Target, a putative ester cyclase from Actinomycetota: MLADPAAQAYTQEELRNLEVVRALRRATVEGRKAYMSPGVRIHRRGMAHLAARSGASYTPEGLPDRADEIHAMIAKGDRVWAVWTIHATHDGHLFGQEPTGRPVEVLEVGIWRLADGKVVEAWFLADEYALAQTFGLLP

Starting nanobody (VHH), numbered sequentially along the chain: QVQLVESGGGLVQVGGSLRLSCVVSGSISNMLEVGWYRQAPGKRREMVADIWIDGDAEYAGSVKGRFTISRDNAKKTSYLQMNNVKPEDTGVYYCRLLNGPVYWGQGTQVTVSS

Computed backbone of the complex, before any changes:
């Protein structure tokens, strides 16, 4: 008989990793550095392509009211997975664009790999088409 | 199956108090985060309060100082103590559980009357 996944207890390492990711997600951009290993590898290929096409990169000042609605978060071994919706308003300069006042509603997935309480590698994928459309980068 | 059942909603006068309860049933080992969201007519569902497995709580600015969230892990229950309620607190209050996926309750109506 297989146990319900929701009934599976997390290990102490998994609980600590979940707490690190929770803390990291709530920290300021500067504060997040404390949770990163010196050689951390961040994979954000879709956003990198959008930044290249626009000539500018994401900055949190573009979405000052950003709030994330988490839909799922799990830990297994040395990894944490989450999926969330970004809720924001385009009220600052972002991707080289003047504020449009348009709402931002985009899904993002993240995976963090941790060692000794620090992120050593992470992967993110967002709905870059929706972001580009919202910021006025597409027709 | 995991189920969330809210109780304690109803009518409350401005300045009054109300206590909401959310009982989680089913096979779960950890309530990683449990919280309360609310939705007023014509508005988005918004976070009111949540409380992490270690007891660390967070509140929406509009309710901080007036509402208190707590949890009883043994009873798999979360409580929202609502004090000094205001008309803008009117809405449907939903229990939310993060434990792998997110689970939602069916909601309980809170109506603040003058």
């Amino acid at each position: 008989m297989l146990a319900d996944p929701a009934a599976q207890a997390y290990t102490q390492e998994e609980l600590r990793n979940l707490e690190v990711v929770r803390a990291l997600r709530r920290a300021t951009v500067e504060g997040r550095k404390a949770y990163m290993s010196p050689g951390v590898r961040i994979h954000r290929r879709g956003m990198a392509h959008l930044a290249a096409r626009s000539g500018a990169s994401y900055t949190p000042e573009g979405l000052p009211d950003r709030a994330d609605e988490i839909h799922a978060m799990i830990a297994k071994g040395d990894r944490v997975w989450a999926v969330w919706t970004i809720h924001a308003t385009h009220d600052g300069h972002l991707f080289g664009q003047e504020p449009t006042g348009r709402p931002v509603e985009v899904l993002e997935v993240g995976i963090w790999r941790l060692a000794d309480g620090k992120v050593v590698e992470a992967w993110f994928l967002a709905d870059e088409y929706a972001l580009a459309q919202t910021f006025g980068l597409l027709p | 199956q995991v189920q969330l059942v809210e109780s304690g909603g109803g009518l409350v006068q401005v300045g009054g108090s109300l206590r909401l309860s959310c009982v989680v049933s089913g096979s779960i080992s950890n309530m990683l985060e449990v919280g309360w969201y609310r939705q007023a007519p014509g508005k988005r569902r918004e976070m009111v309060a949540d409380i992490w497995i270690d007891g660390d709580a967070e509140y929406a600015g509009s309710v901080k100082g007036r509402f208190t969230i707590s949890r009883d892990n043994a009873k798999k229950t979360s409580y929202l103590q609502m004090n000094n309620v205001k008309p803008e607190d009117t809405g449907v209050y939903y229990c939310r559980l993060l434990n792998g996926p997110v689970y939602w309750g069916q909601g309980t109506q809170v109506t603040v009357s003058s």

Nothing was measured in the lab; all structures and effects on binding are a model's predictions.

## Round 1: N30Y and V102Q

With N30Y and V102Q, predicted binding deteriorated relative to the starting design, which remained the parent, the design on which new mutations were made. In CDR1, Asn30 had only grazed the target's Gln8, Ala9 and Tyr10. In CDR3, Val102 had rested against target His71 and formed a backbone hydrogen bond with it. The variant could not be placed reliably, so the fault could lie with the bulky ring, the longer polar glutamine, or both.

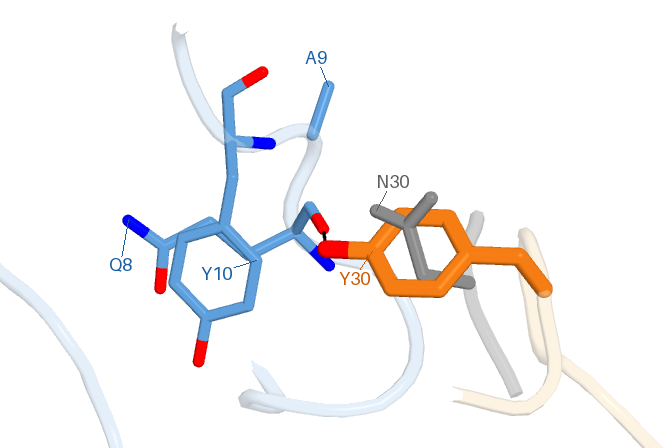
N30Y near target Gln8, Ala9 and Tyr10, with the old side chain in gray, the new one in orange and target residues in blue. Here and below, any dashes link polar atoms that lie close in one sampled model; the text goes by what most predictions agree on, which may be fewer bonds.

## Round 2: W52D

The modelled interaction between the target and the W52D variant suffered badly, and the mutation was dropped. Trp52 in CDR2 had lain against target Leu18 and Arg22 and hydrogen-bonded to Glu19, all on a helix. With aspartate, no dependable binding geometry emerged. Removing the broad indole ring probably cost the binder its cover over the leucine and the arginine's hydrocarbon stem.

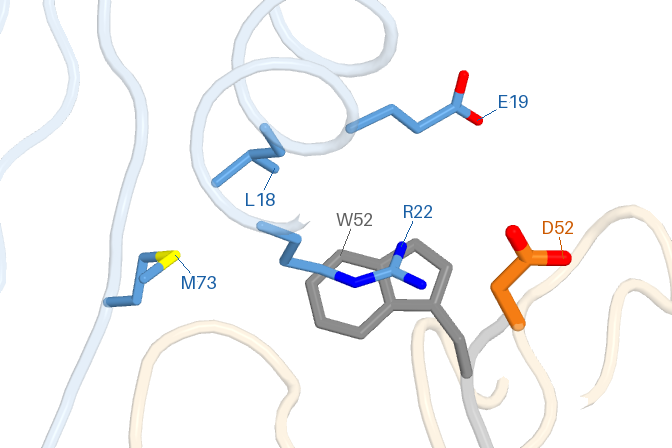
W52D with target Leu18, Glu19, Arg22 and Met73.

## Round 3: N30F, E58Q, L98F and G100A

For the variant carrying N30F, E58Q, L98F and G100A, predicted engagement faded sharply, and the parent stood. Beyond enlarging the lightly contacting Asn30, these mutations neutralized CDR2's Glu58, which had formed a salt bridge with target Arg26. They also added bulk in CDR3, where Leu98 had nestled against target Ala72 and Met73, and Gly100 had bonded backbone to backbone with that methionine. The variant's placement was uncertain, and no single mutation could be blamed.

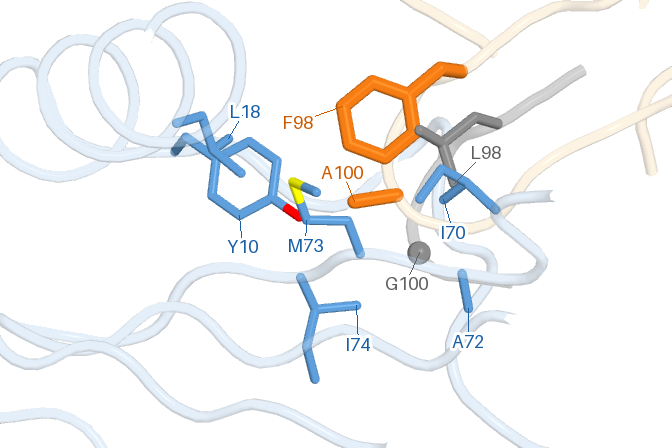
G100A and L98F with target Tyr10, Leu18, Ile70, Ala72, Met73 and Ile74.

## Round 4: S29Y and L32I

S29Y with L32I made computed binding much weaker than the parent's, and neither CDR1 mutation was kept. Ser29 had hydrogen-bonded to the backbone of target Ala6 and Ala7 while sitting against Ala7 and Ala9. The binder's Leu32 had contacted target Leu18. Tyrosine may have been too large, or isoleucine's branch near the backbone may have spoiled the fit, but there was no trustworthy complex to distinguish these ideas.

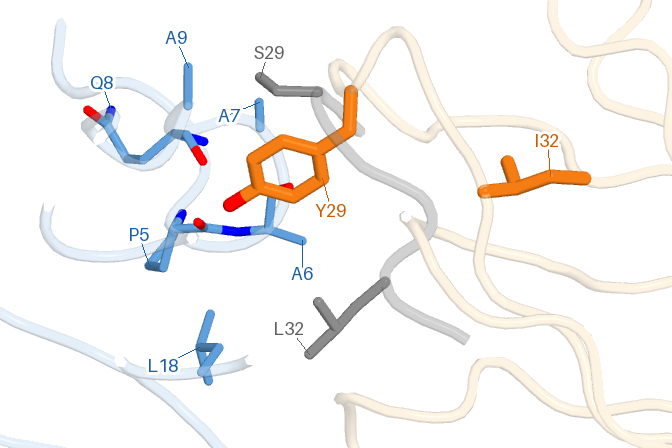
S29Y and L32I, laid onto the parent's pose, with target Pro5 through Ala9 and Leu18.

## Round 5: P101R

The predicted interaction between the target and the P101R variant was essentially unaffected, so proline stayed. Pro101 in CDR3 had skimmed target His71 and Ala72, and arginine merely brushed those residues and Pro5. Elsewhere, framework Arg44 lost its hydrogen bond to target His87. Tolerance of so different a residue suggested that this side chain contributed little to the interface.

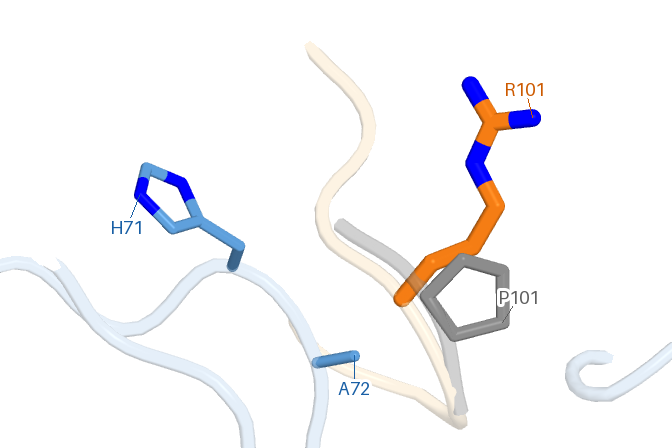
P101R beside target His71 and Ala72.

## Round 6: D56Q

The D56Q variant's engagement with the target was expected to remain steady, and the parent was retained. Asp56 in CDR2 had formed a salt bridge with target Arg22, which the neutral glutamine scarcely reached. Surface salt bridges often yield little net benefit because both charges must shed water to pair, and that may have applied here.

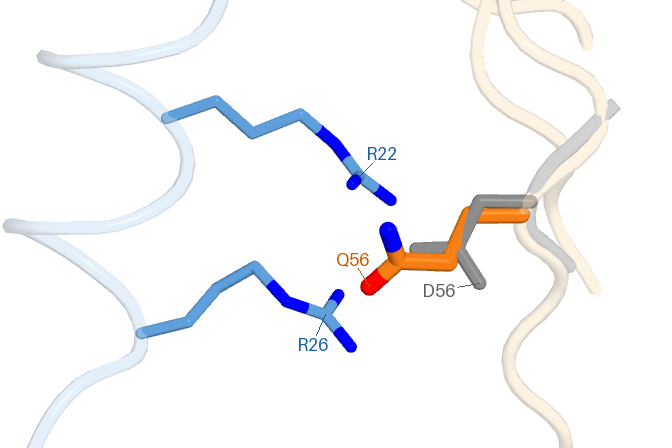
D56Q with target Arg22 and Arg26.

## Round 7: S27T, L98F, N99R and Y103P

With S27T, L98F, N99R and Y103P, predicted binding deteriorated severely, and the set was discarded. CDR1's Ser27 and CDR3's Tyr103 had made only glancing contact around target Ala6. The binder's Asn99 had hydrogen-bonded to that alanine's backbone, and Leu98 had leaned on target Ala72 and Met73. The model found no convincing arrangement for the variant. L98F had also appeared in round 3, making it a suspect, though a long arginine or a backbone-constraining proline could also have disturbed CDR3.

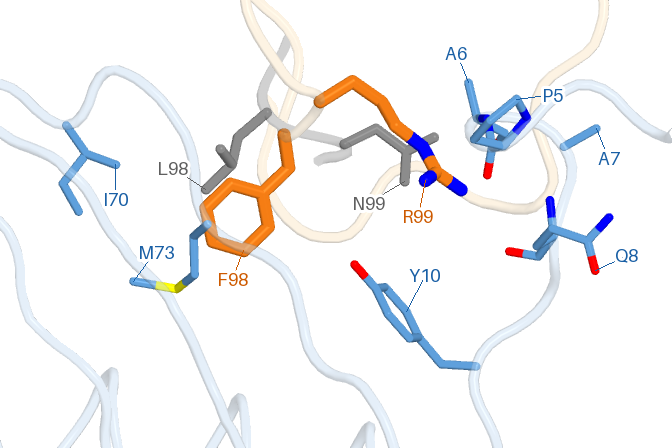
L98F and N99R, laid onto the parent's pose, with target Pro5 through Gln8, Tyr10, Ile70 and Met73.

## Round 8: L98F

With L98F alone, the modelled interaction suffered heavily, and leucine was retained. Where Leu98 had fitted against the target strand at Ala72 and Met73, phenylalanine left the binder without a well-defined position. Both side chains are hydrophobic, so the likely problem was the size and shape of the rigid ring. This mutation could have sufficed to sink rounds 3 and 7, although that did not clear its companions.

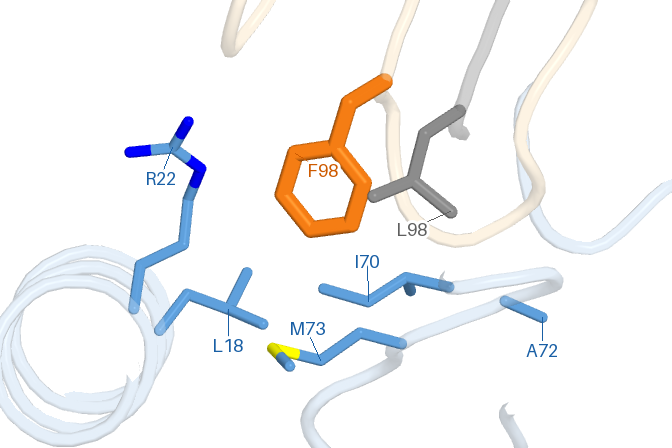
L98F among target Leu18, Arg22, Ile70, Ala72 and Met73.

## Round 9: N99V

The N99V variant's predicted engagement with the target intensified, and it became the parent. In CDR3, Asn99's hydrogen bond to the backbone of target Ala6 gave way to nonpolar contact between valine and the same alanine. CDR1 gained contacts too: Ser29 with target Gln8, and Asn30 and Leu32 with target Tyr10. A compact hydrophobic group apparently suited this spot, perhaps also letting the neighbouring loop settle closer.

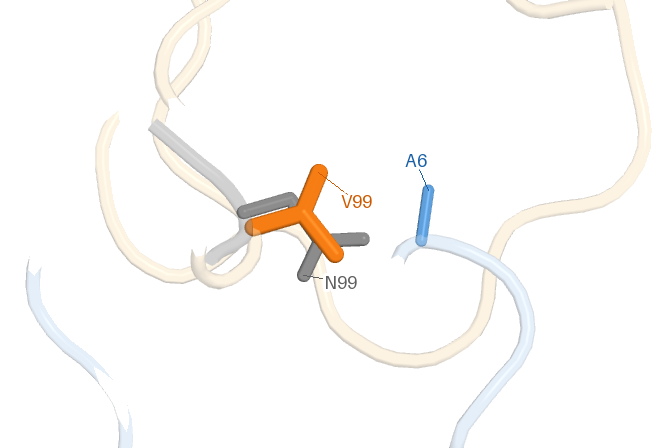
N99V beside target Ala6.

## Round 10: W52V

With W52V, computed binding fell far below that of the new parent, so tryptophan stayed. Trp52 had spanned target Leu18, Glu19 and Arg22, whereas the valine variant could not be positioned with any certainty. Since both a charged and a hydrophobic replacement had fared poorly, the position seemed to need tryptophan's reach and flat surface.

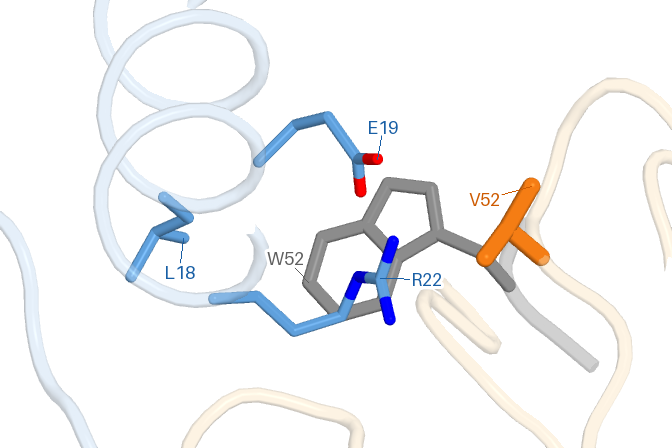
W52V with target Leu18, Glu19 and Arg22.

## Round 11: D50S

The interaction between the target and the D50S variant was predicted to be about the same, and the mutation was not carried forward. Asp50 in CDR2 had paired with target Arg26, while serine made no lasting contact. The binder also lost Glu33's salt bridge to target Arg22 and Leu98's contact with target Ala72. The contacts did not explain why these losses cost so little.

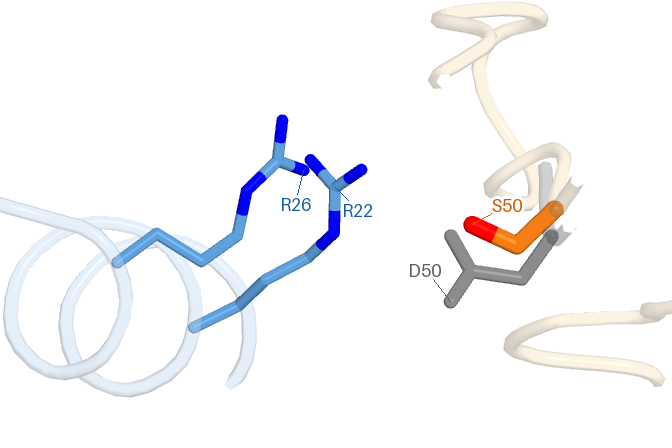
D50S with target Arg22 and Arg26.

## Round 12: V102A

The V102A variant's modelled engagement strengthened, making it the next parent. Like valine, alanine at this CDR3 position lay against target His71 and kept the backbone hydrogen bond to it. Elsewhere, Ser29 lost its packing against target Gln8, as did Leu98 against target Met73. No new contact accounted for the gain, though a smaller side chain may have made the backbone pairing more comfortable.

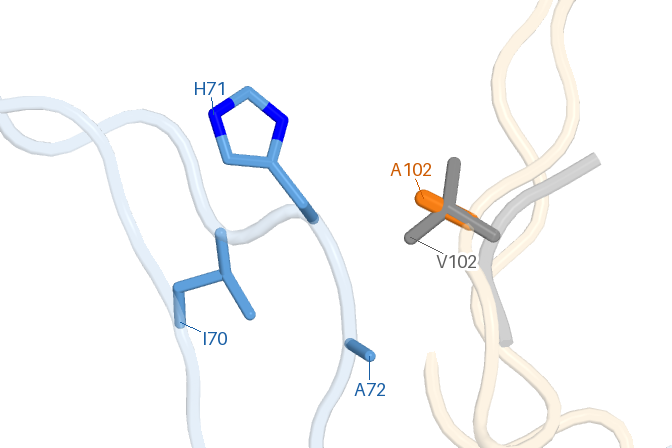
V102A alongside target Ile70, His71 and Ala72.

## Round 13: E58D and G100A

With E58D and G100A, predicted binding deteriorated greatly, and the pair was rejected. In CDR2, Asp58 preserved the salt bridge to target Arg26. In CDR3, Ala100 kept the backbone bond to target Met73 and added contacts with Pro5 and Ile74, but the binder's Leu98 lost its hold on target Ala72. The new methyl group might have shifted the loop, although this round alone could not separate the mutations.

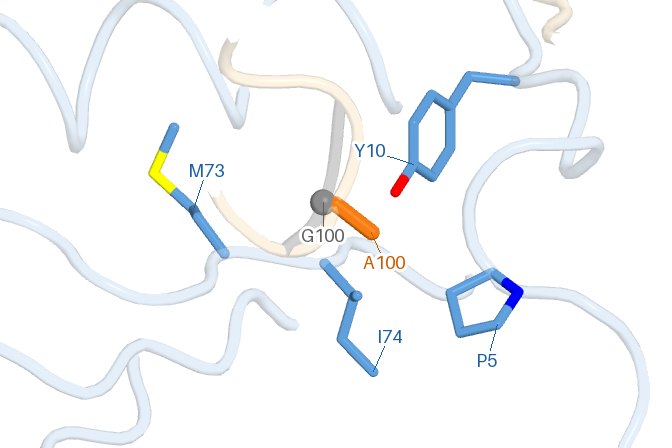
G100A with target Pro5, Tyr10, Met73 and Ile74.

## Round 14: E58D

With E58D by itself, the computed interaction was largely unaffected, and the parent stood. The shorter Asp58 still formed the salt bridge with target Arg26 and also rested against it, so either acid seemed adequate. This pointed to G100A, alone or in combination, as the source of the previous round's loss.

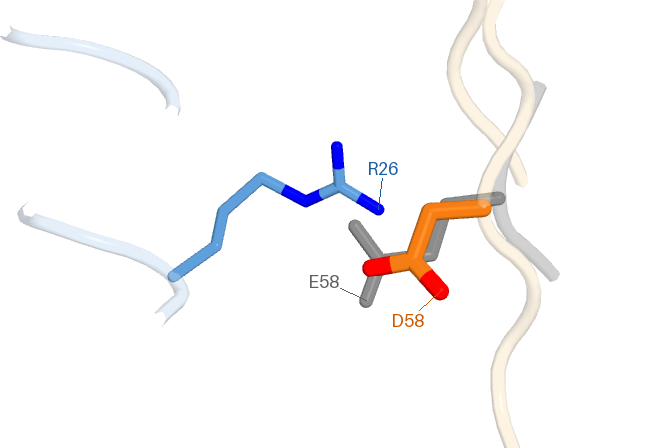
E58D beside target Arg26.

## Round 15: D54G and D56T

The variant with D54G and D56T was predicted to engage the target more strongly, and both CDR2 mutations entered the parent. Asp54 had sat close to target Glu19, another negative charge, whereas glycine made no persistent contact. Thr56 gave up aspartate's salt bridges to target Arg22 and Arg26 and only grazed Arg22. Relief of repulsion was a plausible explanation, especially as round 6 had suggested the charge at 56 was dispensable, but neither mutation was tested alone.

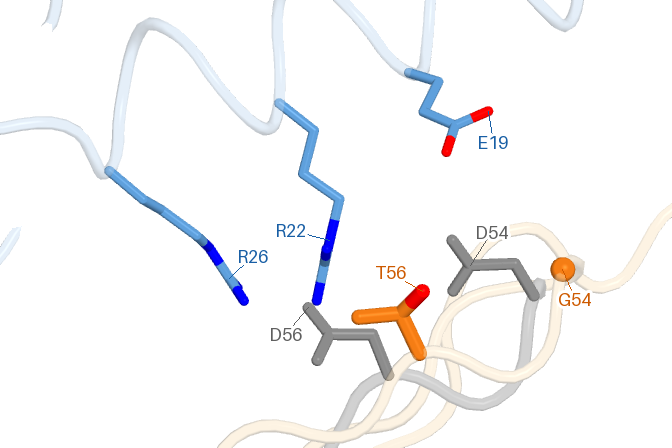
D56T and D54G with target Glu19, Arg22 and Arg26.

## Round 16: G100A

With G100A alone, modelled binding weakened relative to the parent, and glycine stayed. Ala100 retained the backbone bond to target Met73 and pressed against Pro5, while the binder's Leu98 gained contact with target Ile70. However, binder residues Ser29, Pro101 and Tyr103 lost their packing against target Ala9, Pro5 and Ala6, respectively. Glycine probably allowed a close approach that even a methyl group disturbed.

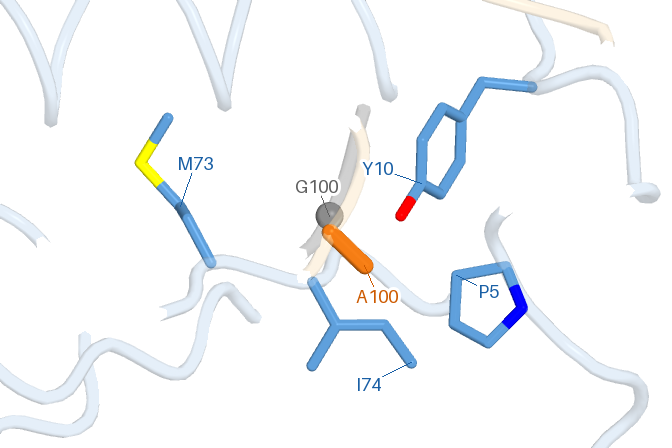
G100A amid target Pro5, Tyr10, Met73 and Ile74.

## Round 17: L98M and Y103E

With L98M and Y103E, the predicted interaction suffered greatly, and both CDR3 mutations were abandoned. Leu98 had sat against target Ala72, but methionine only brushed Ile70. Tyr103 had contacted target Ala6, but glutamate found no stable partner. Although the binder's Trp52 gained contact with target Met73, Ser29 lost hydrogen bonds to the target backbone at Gln8 and Ala9, and framework Arg44 lost its packing against target His87. Poorer nonpolar fit at either mutated position could have been responsible.

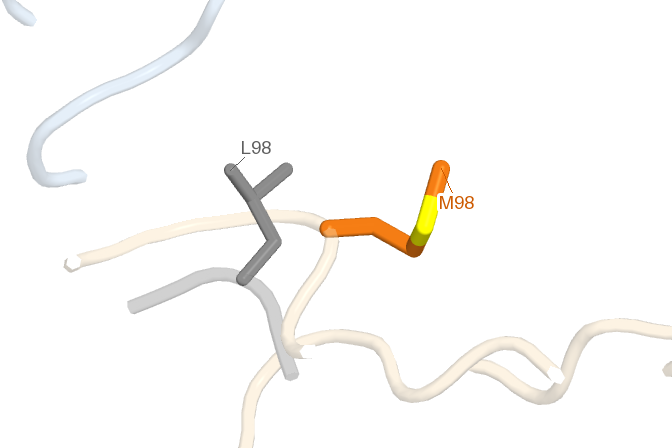
L98M, with the parent laid onto the new pose and no target residue near enough to draw.

## Round 18: I28V, N30V, E58D and R96M

For the variant combining I28V, N30V, E58D and R96M, predicted engagement intensified, and all were kept. In CDR1, Asn30 had contacted target Tyr10 and hydrogen-bonded to its backbone; Val30 instead settled against target Ala6 and Ala9. CDR2's Asp58 paired with target Arg22 as well as Arg26.

Val28 lost isoleucine's faint contact with target Ala6 and Ala7, and Met96 in CDR3 gave up arginine's hydrogen bond to the backbone of target Ile70. The binder's Ser29 also lost its hold on target Ala6 and Ala7. The new hydrophobic fit and charge pairing may have outweighed these losses, but no single mutation could be credited.

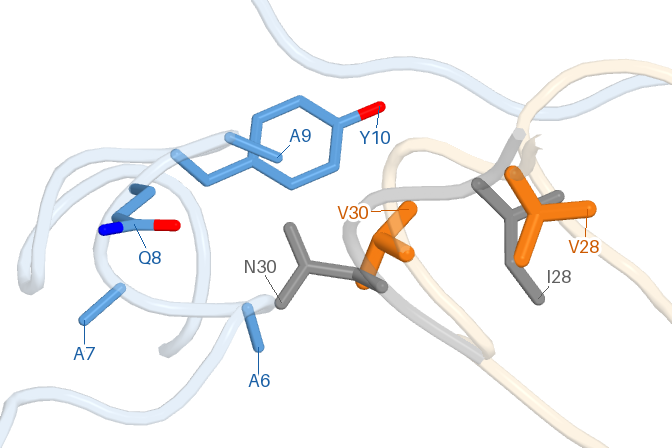
N30V and I28V with target Ala6 through Tyr10.

## The final design

The round 18 variant was the best overall, carrying I28V, N30V, D54G, D56T, E58D, R96M, N99V and V102A. It was predicted to bind far better than the starting nanobody, and its interface was modelled with confidence.

Final sequence: QVQLVESGGGLVQVGGSLRLSCVVSGSVSVMLEVGWYRQAPGKRREMVADIWIGGTADYAGSVKGRFTISRDNAKKTSYLQMNNVKPEDTGVYYCMLLVGPAYWGQGTQVTVSS

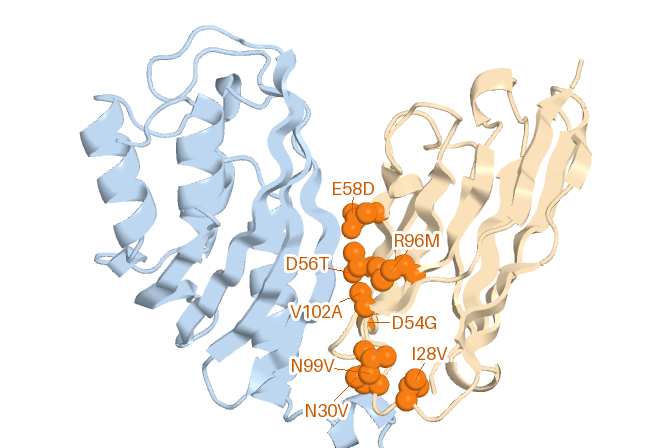
The whole final complex, with the target in pale blue, the binder in pale orange and side chains that differ from the start as orange spheres.

On the target helix, the predictions favored a broad aromatic side chain, the binder's Trp52, across Leu18, Glu19 and Arg22, with binder Leu32 also meeting the leucine. The binder's acidic Glu33, Asp50 and Asp58 complemented target Arg22 and Arg26, although the charges at 50 and 56 were individually dispensable. Near target Glu19, an uncharged binder residue at 54 appeared preferable.

Along the target strand, they favored a close fit by CDR3: Leu98 against target Ala72, and the small Gly100 and Ala102 bonding through their backbones to target Met73 and His71. Framework Arg44 contacted target His87, and Arg45 formed a salt bridge with target Glu69. Around target Ala6 and Ala9, compact hydrophobic residues seemed best, with valine supported directly at binder position 99 and only in combination at 30.

The changes to avoid, according to the predictions, were shrinking Trp52, putting phenylalanine at 98 and adding even a methyl group at 100. Aromatic residues at 29 or 30 also deserved caution, though they were only tried alongside other mutations.